Mutations in an antibody Fv modelled against a PIN family toxin

The target was the PIN family toxin component of a toxin-antitoxin system from a Myxococcales bacterium. Its site spanned helices and loops, with an acidic cluster flanked by basic and hydrophobic side chains. All structures and outcomes here were computed, and binding was never measured.

Target sequence: MRVVVDTNVVVSALLRPGSVPARALDLLLERGALFLYDTRIVAEYRSVLARPKFRPIDPARRERLLDELLAAPPIAHVPAWPGPLLDPDDRMFVEVALASHADAVITGNLRDYPSDLGFEVLPPATLLARLESSR

Starting Fv: VH: EVKLEESGAELVRPGASVTLSCAASGYTFIKHDIHWVKQPPVGGLEWIGTLETYNGKTAYNQNFKGRATLTADKSSSTAYMELRSLTSEDSAVYYCTRDNAEDRSDLGYNYMAYWGQGTSVTVSS VL: DIQMTQSPSSLSASLGGKVTITCQSSQDIDSYVGWYQHKPGKGPRLLIHYTILLEPDIPSRFSGSGSGRDYSFSISNLEPEDTATYYCLQGYNGVATFGAGTKLELK

Predicted complex (target, then binder):
């Protein structure tokens, strides 16, 4: 499965081991999913995870998860997508998903993503249920 | 500075409707949700509903479903709550609130961090 | 709707002590719990969101824990300004529910 992971999923997975986001990412990793990203997405992961409010995150777990999510090379050529978005920071996830032919974007905030672009937009709970039932 | 300015006190009769307003400033209105909360004279806080200002999607407490309608005017950055079929049980202070999120990557969307001053509604026969 | 059962309804405690307030949800809410302080004449104040995340300028003597359906909030080293009513809030999946509240008094 080829996925783009929204930053809020990474944050919640790291804050609460055993949470739905954490279990969904763990199962994707166990099944050899391909995590798709570019340099802008890495910069956002690092910037958000460095916020003082996220100090409860274990640094060793953070670096270990990031190493796994970023194991493949970043997508080098990501064309601009001109469609309407509420927040410009969402654009990089849509653009990478389109450029890399992702199966899905995994996000806790479905409202910010357009429909009908050729990839699914899935909350972690829906993803986890599908992964558990498709064994 | 985030500000939520609510409309003034209302005195209404049983069976009537009231519309309360919440004028937002100091942030980008469509990037944040607006919640409405009831504080009765006795008892605790009660969530009424949430308006996703970006897309107009609403969610309601079952106790208010069918009686409350949440709307917004994006051009004036103002949220509204209409509450219908009022009874004396609806006499309360009503707050509008904004979520706690810093941005889309934050976990604060489901929490009420910024509060208006409250609007007193008195229902009397 | 998801229900939140908050206990106890009231507490009496000594300065410097510790109190714990609990909330149980009617279903698994995946840590989407906030804790609020409400003092007379003031609007509610968010102390903690997502079970464990302290808001800016909230002392570390406030803490939260729990998972699934069972959540706890604690105040250690109680100070006079901690006299208030405390509420849990679930914020799971676009809906919200307050607990009934816990009135804390210091002796």

Binder residues are marked HC (heavy chain) or LC (light chain) and numbered sequentially along each chain; unmarked residues are the target's. Initially, the third HC loop reached the acidic Asp6, Glu44 and Asp90 and the basic Arg51, Lys53 and Arg111, while the LC lay against Leu15, Arg16 and Val20. Each round mutated the best design so far, called the template.

Round 1. Arginine was put in place of LC Thr51, which grazed Arg16. The variant was predicted to bind far less tightly than the template and was dropped. No reliable pose emerged, so its contacts are unknown, but a long cation beside Arg16 could cause both repulsion and crowding.

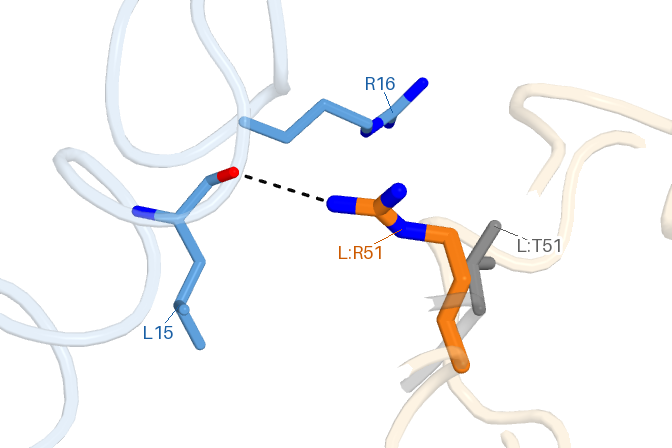
Arginine in place of LC Thr51 near Leu15 and Arg16, with the old side chain gray, the new one orange and target residues blue. In every panel, a dashed line is a polar contact in that particular model; the text counts only contacts that most of the models share.

Round 2. Threonine went in place of HC Leu107, which rested against Val11 and Ser12. Predicted affinity stayed about level, and leucine was retained. Threonine only brushed Val11, Ser12, Leu15 and Phe54, suggesting that close hydrophobic contact here contributed little.

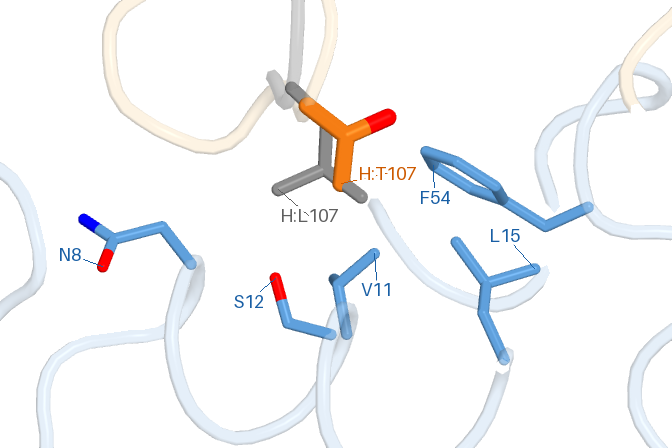
Threonine in place of HC Leu107, with Val11, Ser12, Leu15 and Phe54.

Round 3. Arginine was put in place of HC Tyr109, which lay against Asn109 and Arg111. With this mutation the binder was expected to bind better, and it became the template. The arginine stayed against Arg111 despite their like charges. HC Glu52 gained contact with Arg111 and HC Glu102 a salt bridge to Lys53, although HC Asp103 lost its bridge to Arg51. The benefit may have come from these surrounding adjustments.

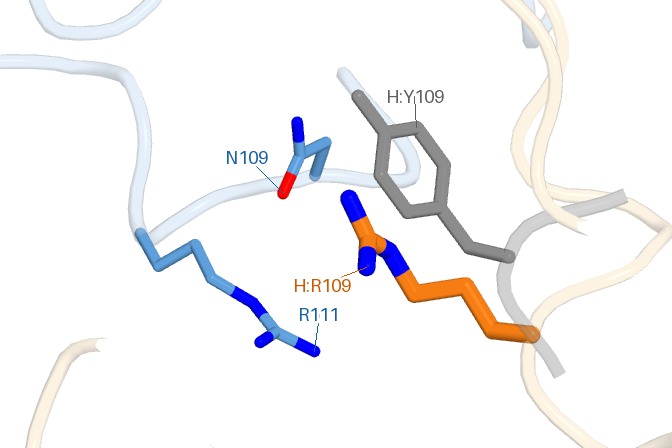
Arginine in place of HC Tyr109, with Asn109 and Arg111.

Round 4. Serine went in place of LC Tyr50, whose ring lay against Leu15 and Arg16. The modelled complex weakened sharply, and tyrosine was kept. Serine made no lasting contact, and packing was also lost between LC Ser31 and Arg16 and between LC Ile52 and Pro56. The ring probably supplied a broad surface that serine was too small to replace.

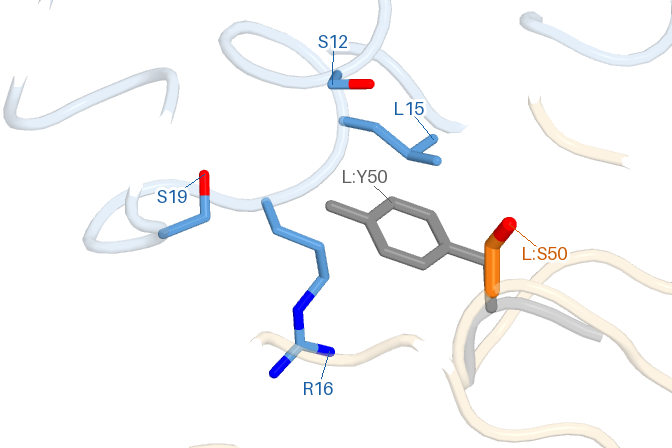
Serine in place of LC Tyr50, with Ser12, Leu15, Arg16 and Ser19.

Round 5. Three mutations were combined: valine in place of HC Lys31, lysine in place of HC Arg104 and tyrosine in place of LC Ser31. The original residues respectively grazed Leu86, formed salt bridges with Asp6, Glu44, Asp87 and Asp90, and hydrogen-bonded to Arg16. The trio was flagged as probably much looser than the template and discarded. Valine still grazed Leu86, lysine bridged only to Asp89, and tyrosine touched Arg16 and Ser19 without the hydrogen bond. Lysine's single amine may not span several carboxylates as arginine's guanidinium can, but no mutation was isolated.

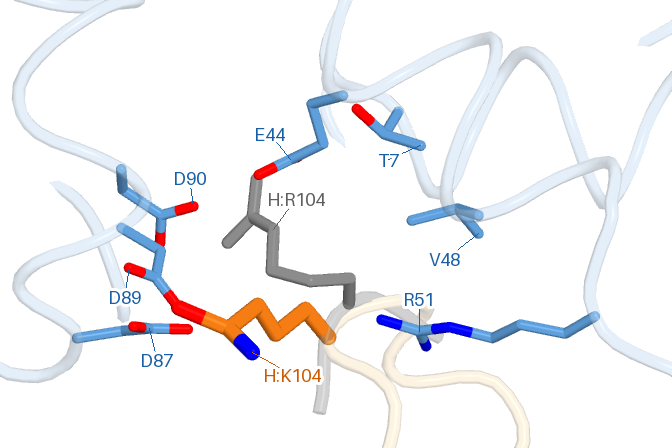
Lysine in place of HC Arg104, with Glu44, Asp87, Asp89 and Asp90.

Round 6. Tyrosine went back in place of HC Arg109, which lay against Arg111, along with leucine in place of LC Val33 and aspartate in place of LC Gly94, both lacking stable target contacts. In the model, the set disfavored complex formation, and the template stood. None of the new residues held a contact, and the bridge from HC Glu102 to Lys53 disappeared. This was consistent with round 3 being undone, though the LC mutations may have contributed.

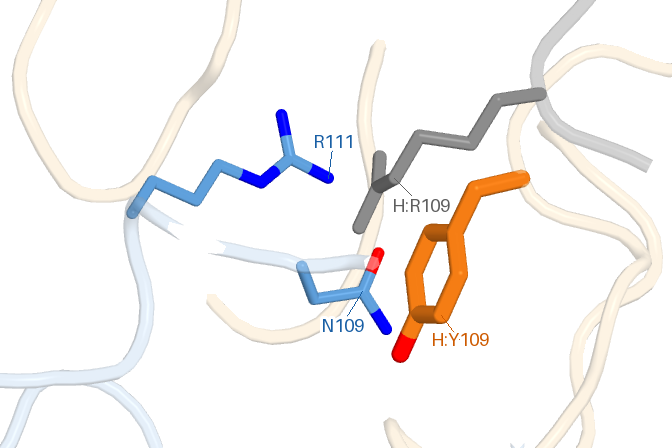
Tyrosine in place of HC Arg109, with Asn109 and Arg111.

Round 7. Asparagine was put in place of HC Glu52, which lay against Arg111 and formed a salt bridge with it. The variant was predicted to bind less tightly and was not kept. Asparagine made only a hydrogen bond to Arg111, so the shorter, neutral side chain probably engaged that residue too little.

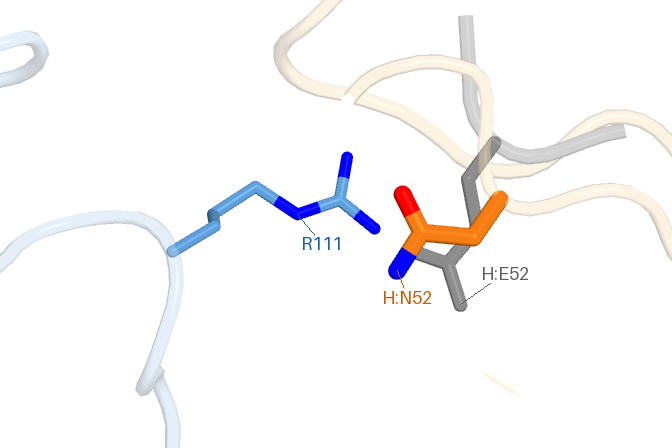
Asparagine in place of HC Glu52, with Arg111.

Round 8. Tyrosine went in place of HC Glu52, the partner of Arg111, with proline in place of HC Thr53 and leucine in place of LC Ala96, neither of which steadily touched the target. Computed affinity rose, and all three were carried forward. Tyrosine lay against Arg111 and hydrogen-bonded to Asp112, while proline and leucine made no stable contact. HC Arg109 also gained a salt bridge to Asp112. An aromatic ring suits a guanidinium neighbor and evidently no acid was required here, but the credit could not be divided among the three.

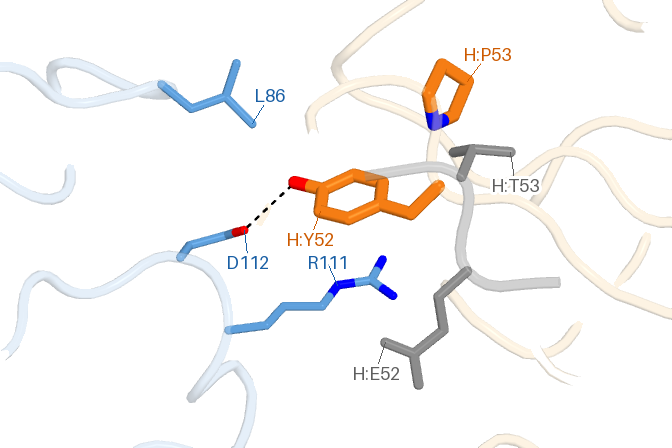
Tyrosine in place of HC Glu52 and proline in place of HC Thr53, with Leu86, Arg111 and Asp112.

Round 9. Lysine was put in place of LC Tyr32, which had no persistent target contact. Given this mutation, the binder was expected to bind better, and it became the template. Lysine made no such contact either, so the contacts did not explain the gain.

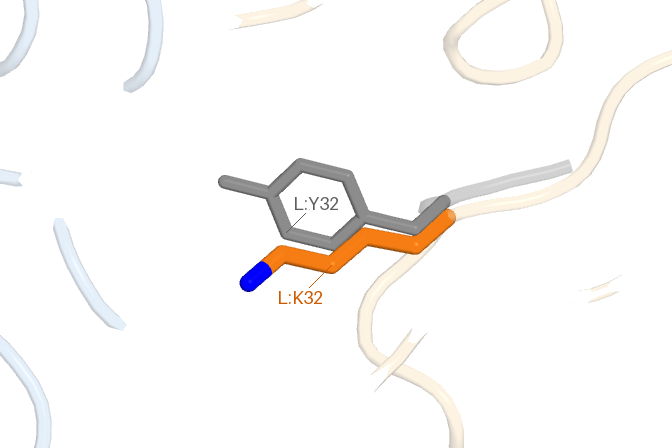
Lysine in place of LC Tyr32, with no target residue close enough to draw.

Round 10. Glycine went in place of HC Ala113, a third-loop residue without stable target contact. The modelled complex held about as before, and alanine stayed. Glycine was likewise disengaged, so the methyl group appeared unimportant.

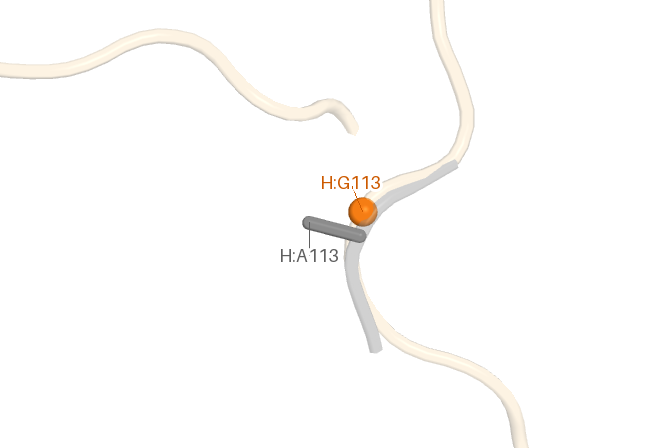
Glycine in place of HC Ala113, with no target residue within drawing range.

Round 11. Aspartate went in place of HC Ile30, phenylalanine in place of HC Arg104 and threonine in place of LC Ser31. The old residues engaged Leu86, the acidic cluster and Arg16, respectively. This combination was flagged as probably far looser and set aside. Aspartate only skimmed Leu86, and threonine touched Arg16 without a hydrogen bond. Phenylalanine met Val48 and Arg51 and made a backbone hydrogen bond to Asn8, but could form no salt bridges. Leaving the acids unpaired was a plausible cause, though not separable from the other changes.

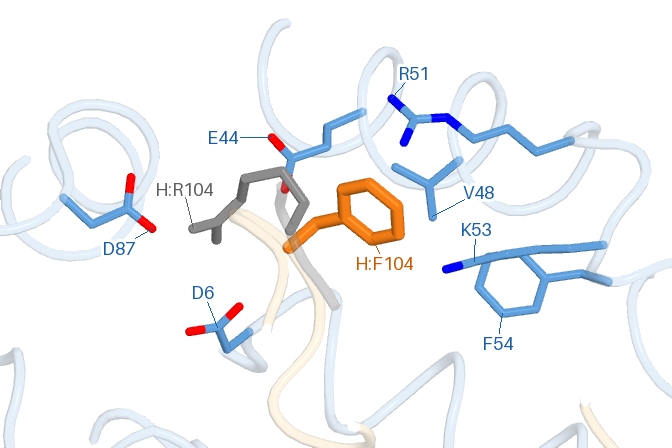
Phenylalanine in place of HC Arg104, with Asp6, Glu44, Val48, Arg51 and Asp87.

Round 12. Lysine alone was put in place of LC Ser31, which touched and hydrogen-bonded to Arg16. The mutation was predicted to strongly disfavor complex formation, and serine was kept. Lysine lay against Arg16 but hydrogen-bonded to the Pro17 backbone instead. Tyrosine and threonine had also lost the Arg16 bond, suggesting that serine's small size and hydroxyl placement mattered, with lysine perhaps adding repulsion. This position may therefore have contributed to the losses in rounds 5 and 11.

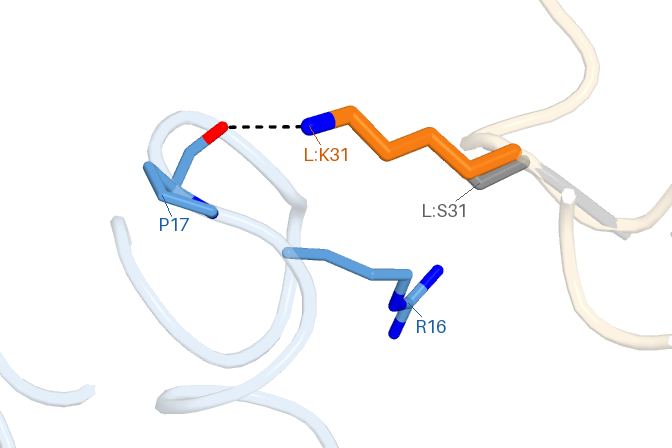
Lysine in place of LC Ser31, with Arg16 and Pro17.

Round 13. Asparagine went in place of LC Gly94, which had no lasting target contact. The variant was expected to bind about as well as the template, which was left unchanged. Asparagine found no partner, probably because the position lay outside the interface.

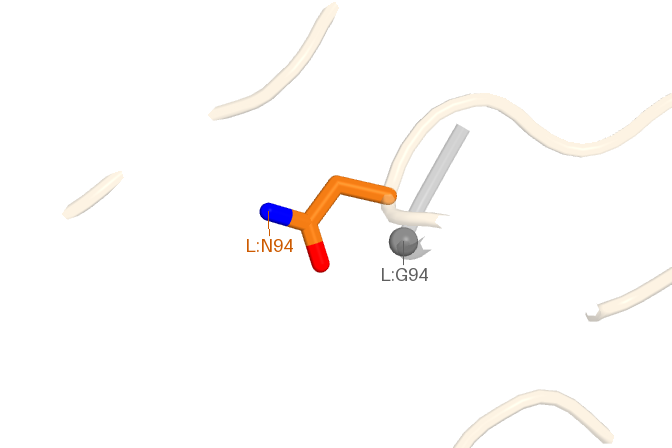
Asparagine in place of LC Gly94, with no target residue near enough to show.

Round 14. Phenylalanine went in place of HC Tyr54, serine in place of HC Asp103 and isoleucine in place of HC Arg104. The originals respectively touched Leu86, made a backbone hydrogen bond with Arg51 while sitting near the like-charged Asp87 and Asp89, and bridged the acidic cluster. Predicted affinity fell steeply, and none was kept. Phenylalanine preserved the Leu86 contact, serine just reached Asp87, and isoleucine shifted to Leu86, Asp87 and Asp112. Lost salt bridges were again a likely cause, though not an isolated one.

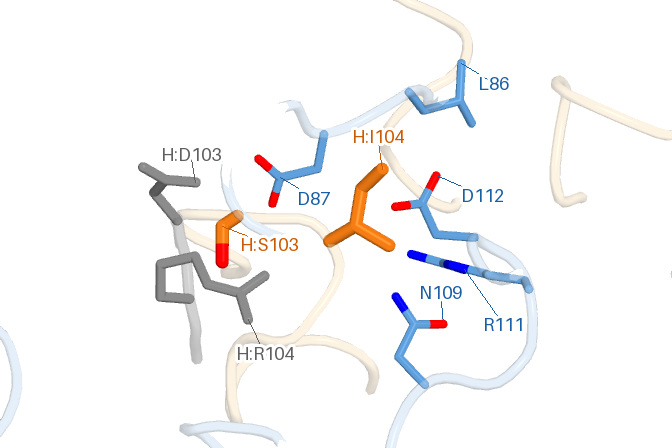
Isoleucine in place of HC Arg104 and serine in place of HC Asp103, with Leu86, Asp87, Arg111 and Asp112, and the old binder laid onto the new pose.

Round 15. Valine was put in place of HC Ile30, which rested against Leu86. The binder was predicted to bind no differently, and isoleucine remained. Valine touched Leu86 only lightly, so this contact appeared to tolerate some loosening.

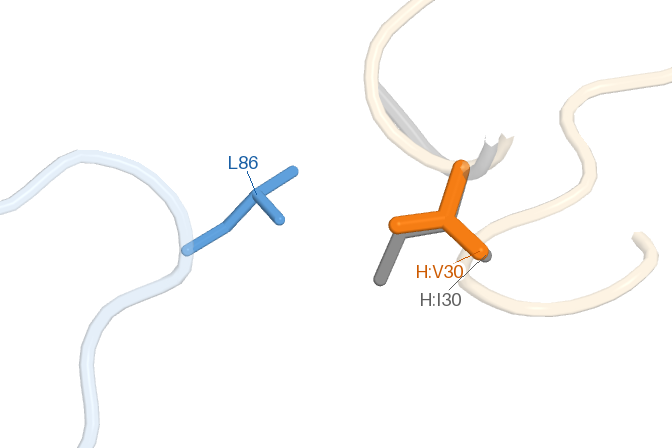
Valine in place of HC Ile30, with Leu86.

Round 16. Arginine went in place of HC Ser105, which skimmed Asn8, Arg51 and Phe54. The computed complex stayed about as strong, and the mutation was not adopted. The arginine formed salt bridges with Asp6, Glu44 and Asp90 and met Thr7, Val48 and Phe93. However, HC Arg104 had already paired with those acids in the template, and HC Glu102 lost its bridge to Lys53, so gains and losses may have cancelled.

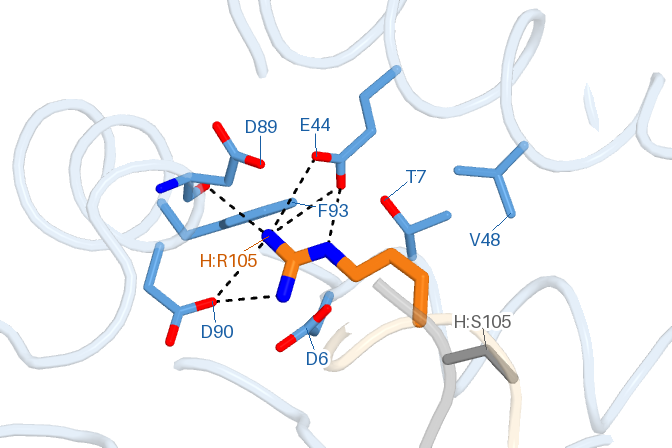
Arginine in place of HC Ser105, with Asp6, Glu44, Asp90 and Phe93.

The best design came from round 9 and carried HC Tyr52, HC Pro53, HC Arg109, LC Lys32 and LC Leu96. It had a confidently modelled interface and was predicted to bind far better than the starting Fv.

Final Fv: VH: EVKLEESGAELVRPGASVTLSCAASGYTFIKHDIHWVKQPPVGGLEWIGTLYPYNGKTAYNQNFKGRATLTADKSSSTAYMELRSLTSEDSAVYYCTRDNAEDRSDLGRNYMAYWGQGTSVTVSS VL: DIQMTQSPSSLSASLGGKVTITCQSSQDIDSKVGWYQHKPGKGPRLLIHYTILLEPDIPSRFSGSGSGRDYSFSISNLEPEDTATYYCLQGYNGVLTFGAGTKLELK

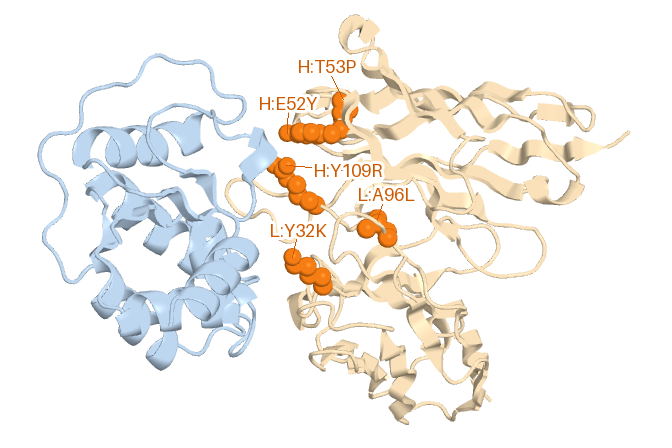
The final complex, with the target pale blue, the binder pale orange and side chains that differ from the start as orange spheres.

Overall, the predictions favored arginine at HC 104 to pair with Asp6, Glu44, Asp87 and Asp90, although it was only ever replaced alongside other mutations. Around Leu15 and Arg16, they favored an aromatic ring at LC 50 and a small hydrogen-bonding serine at LC 31. Near Arg111 and Asp112, they favored arginine at HC 109 and, within a set of three mutations, tyrosine at HC 52, while HC Asp33 bridged to Arg111 and HC Glu102 to Arg51 and Lys53. Lysine at LC 32 was also favored, for no evident reason. The models argued against long cations beside Arg16 at LC 31 or LC 51, a small side chain at LC 50 and asparagine at HC 52, and showed no benefit from a second arginine in the acidic cluster.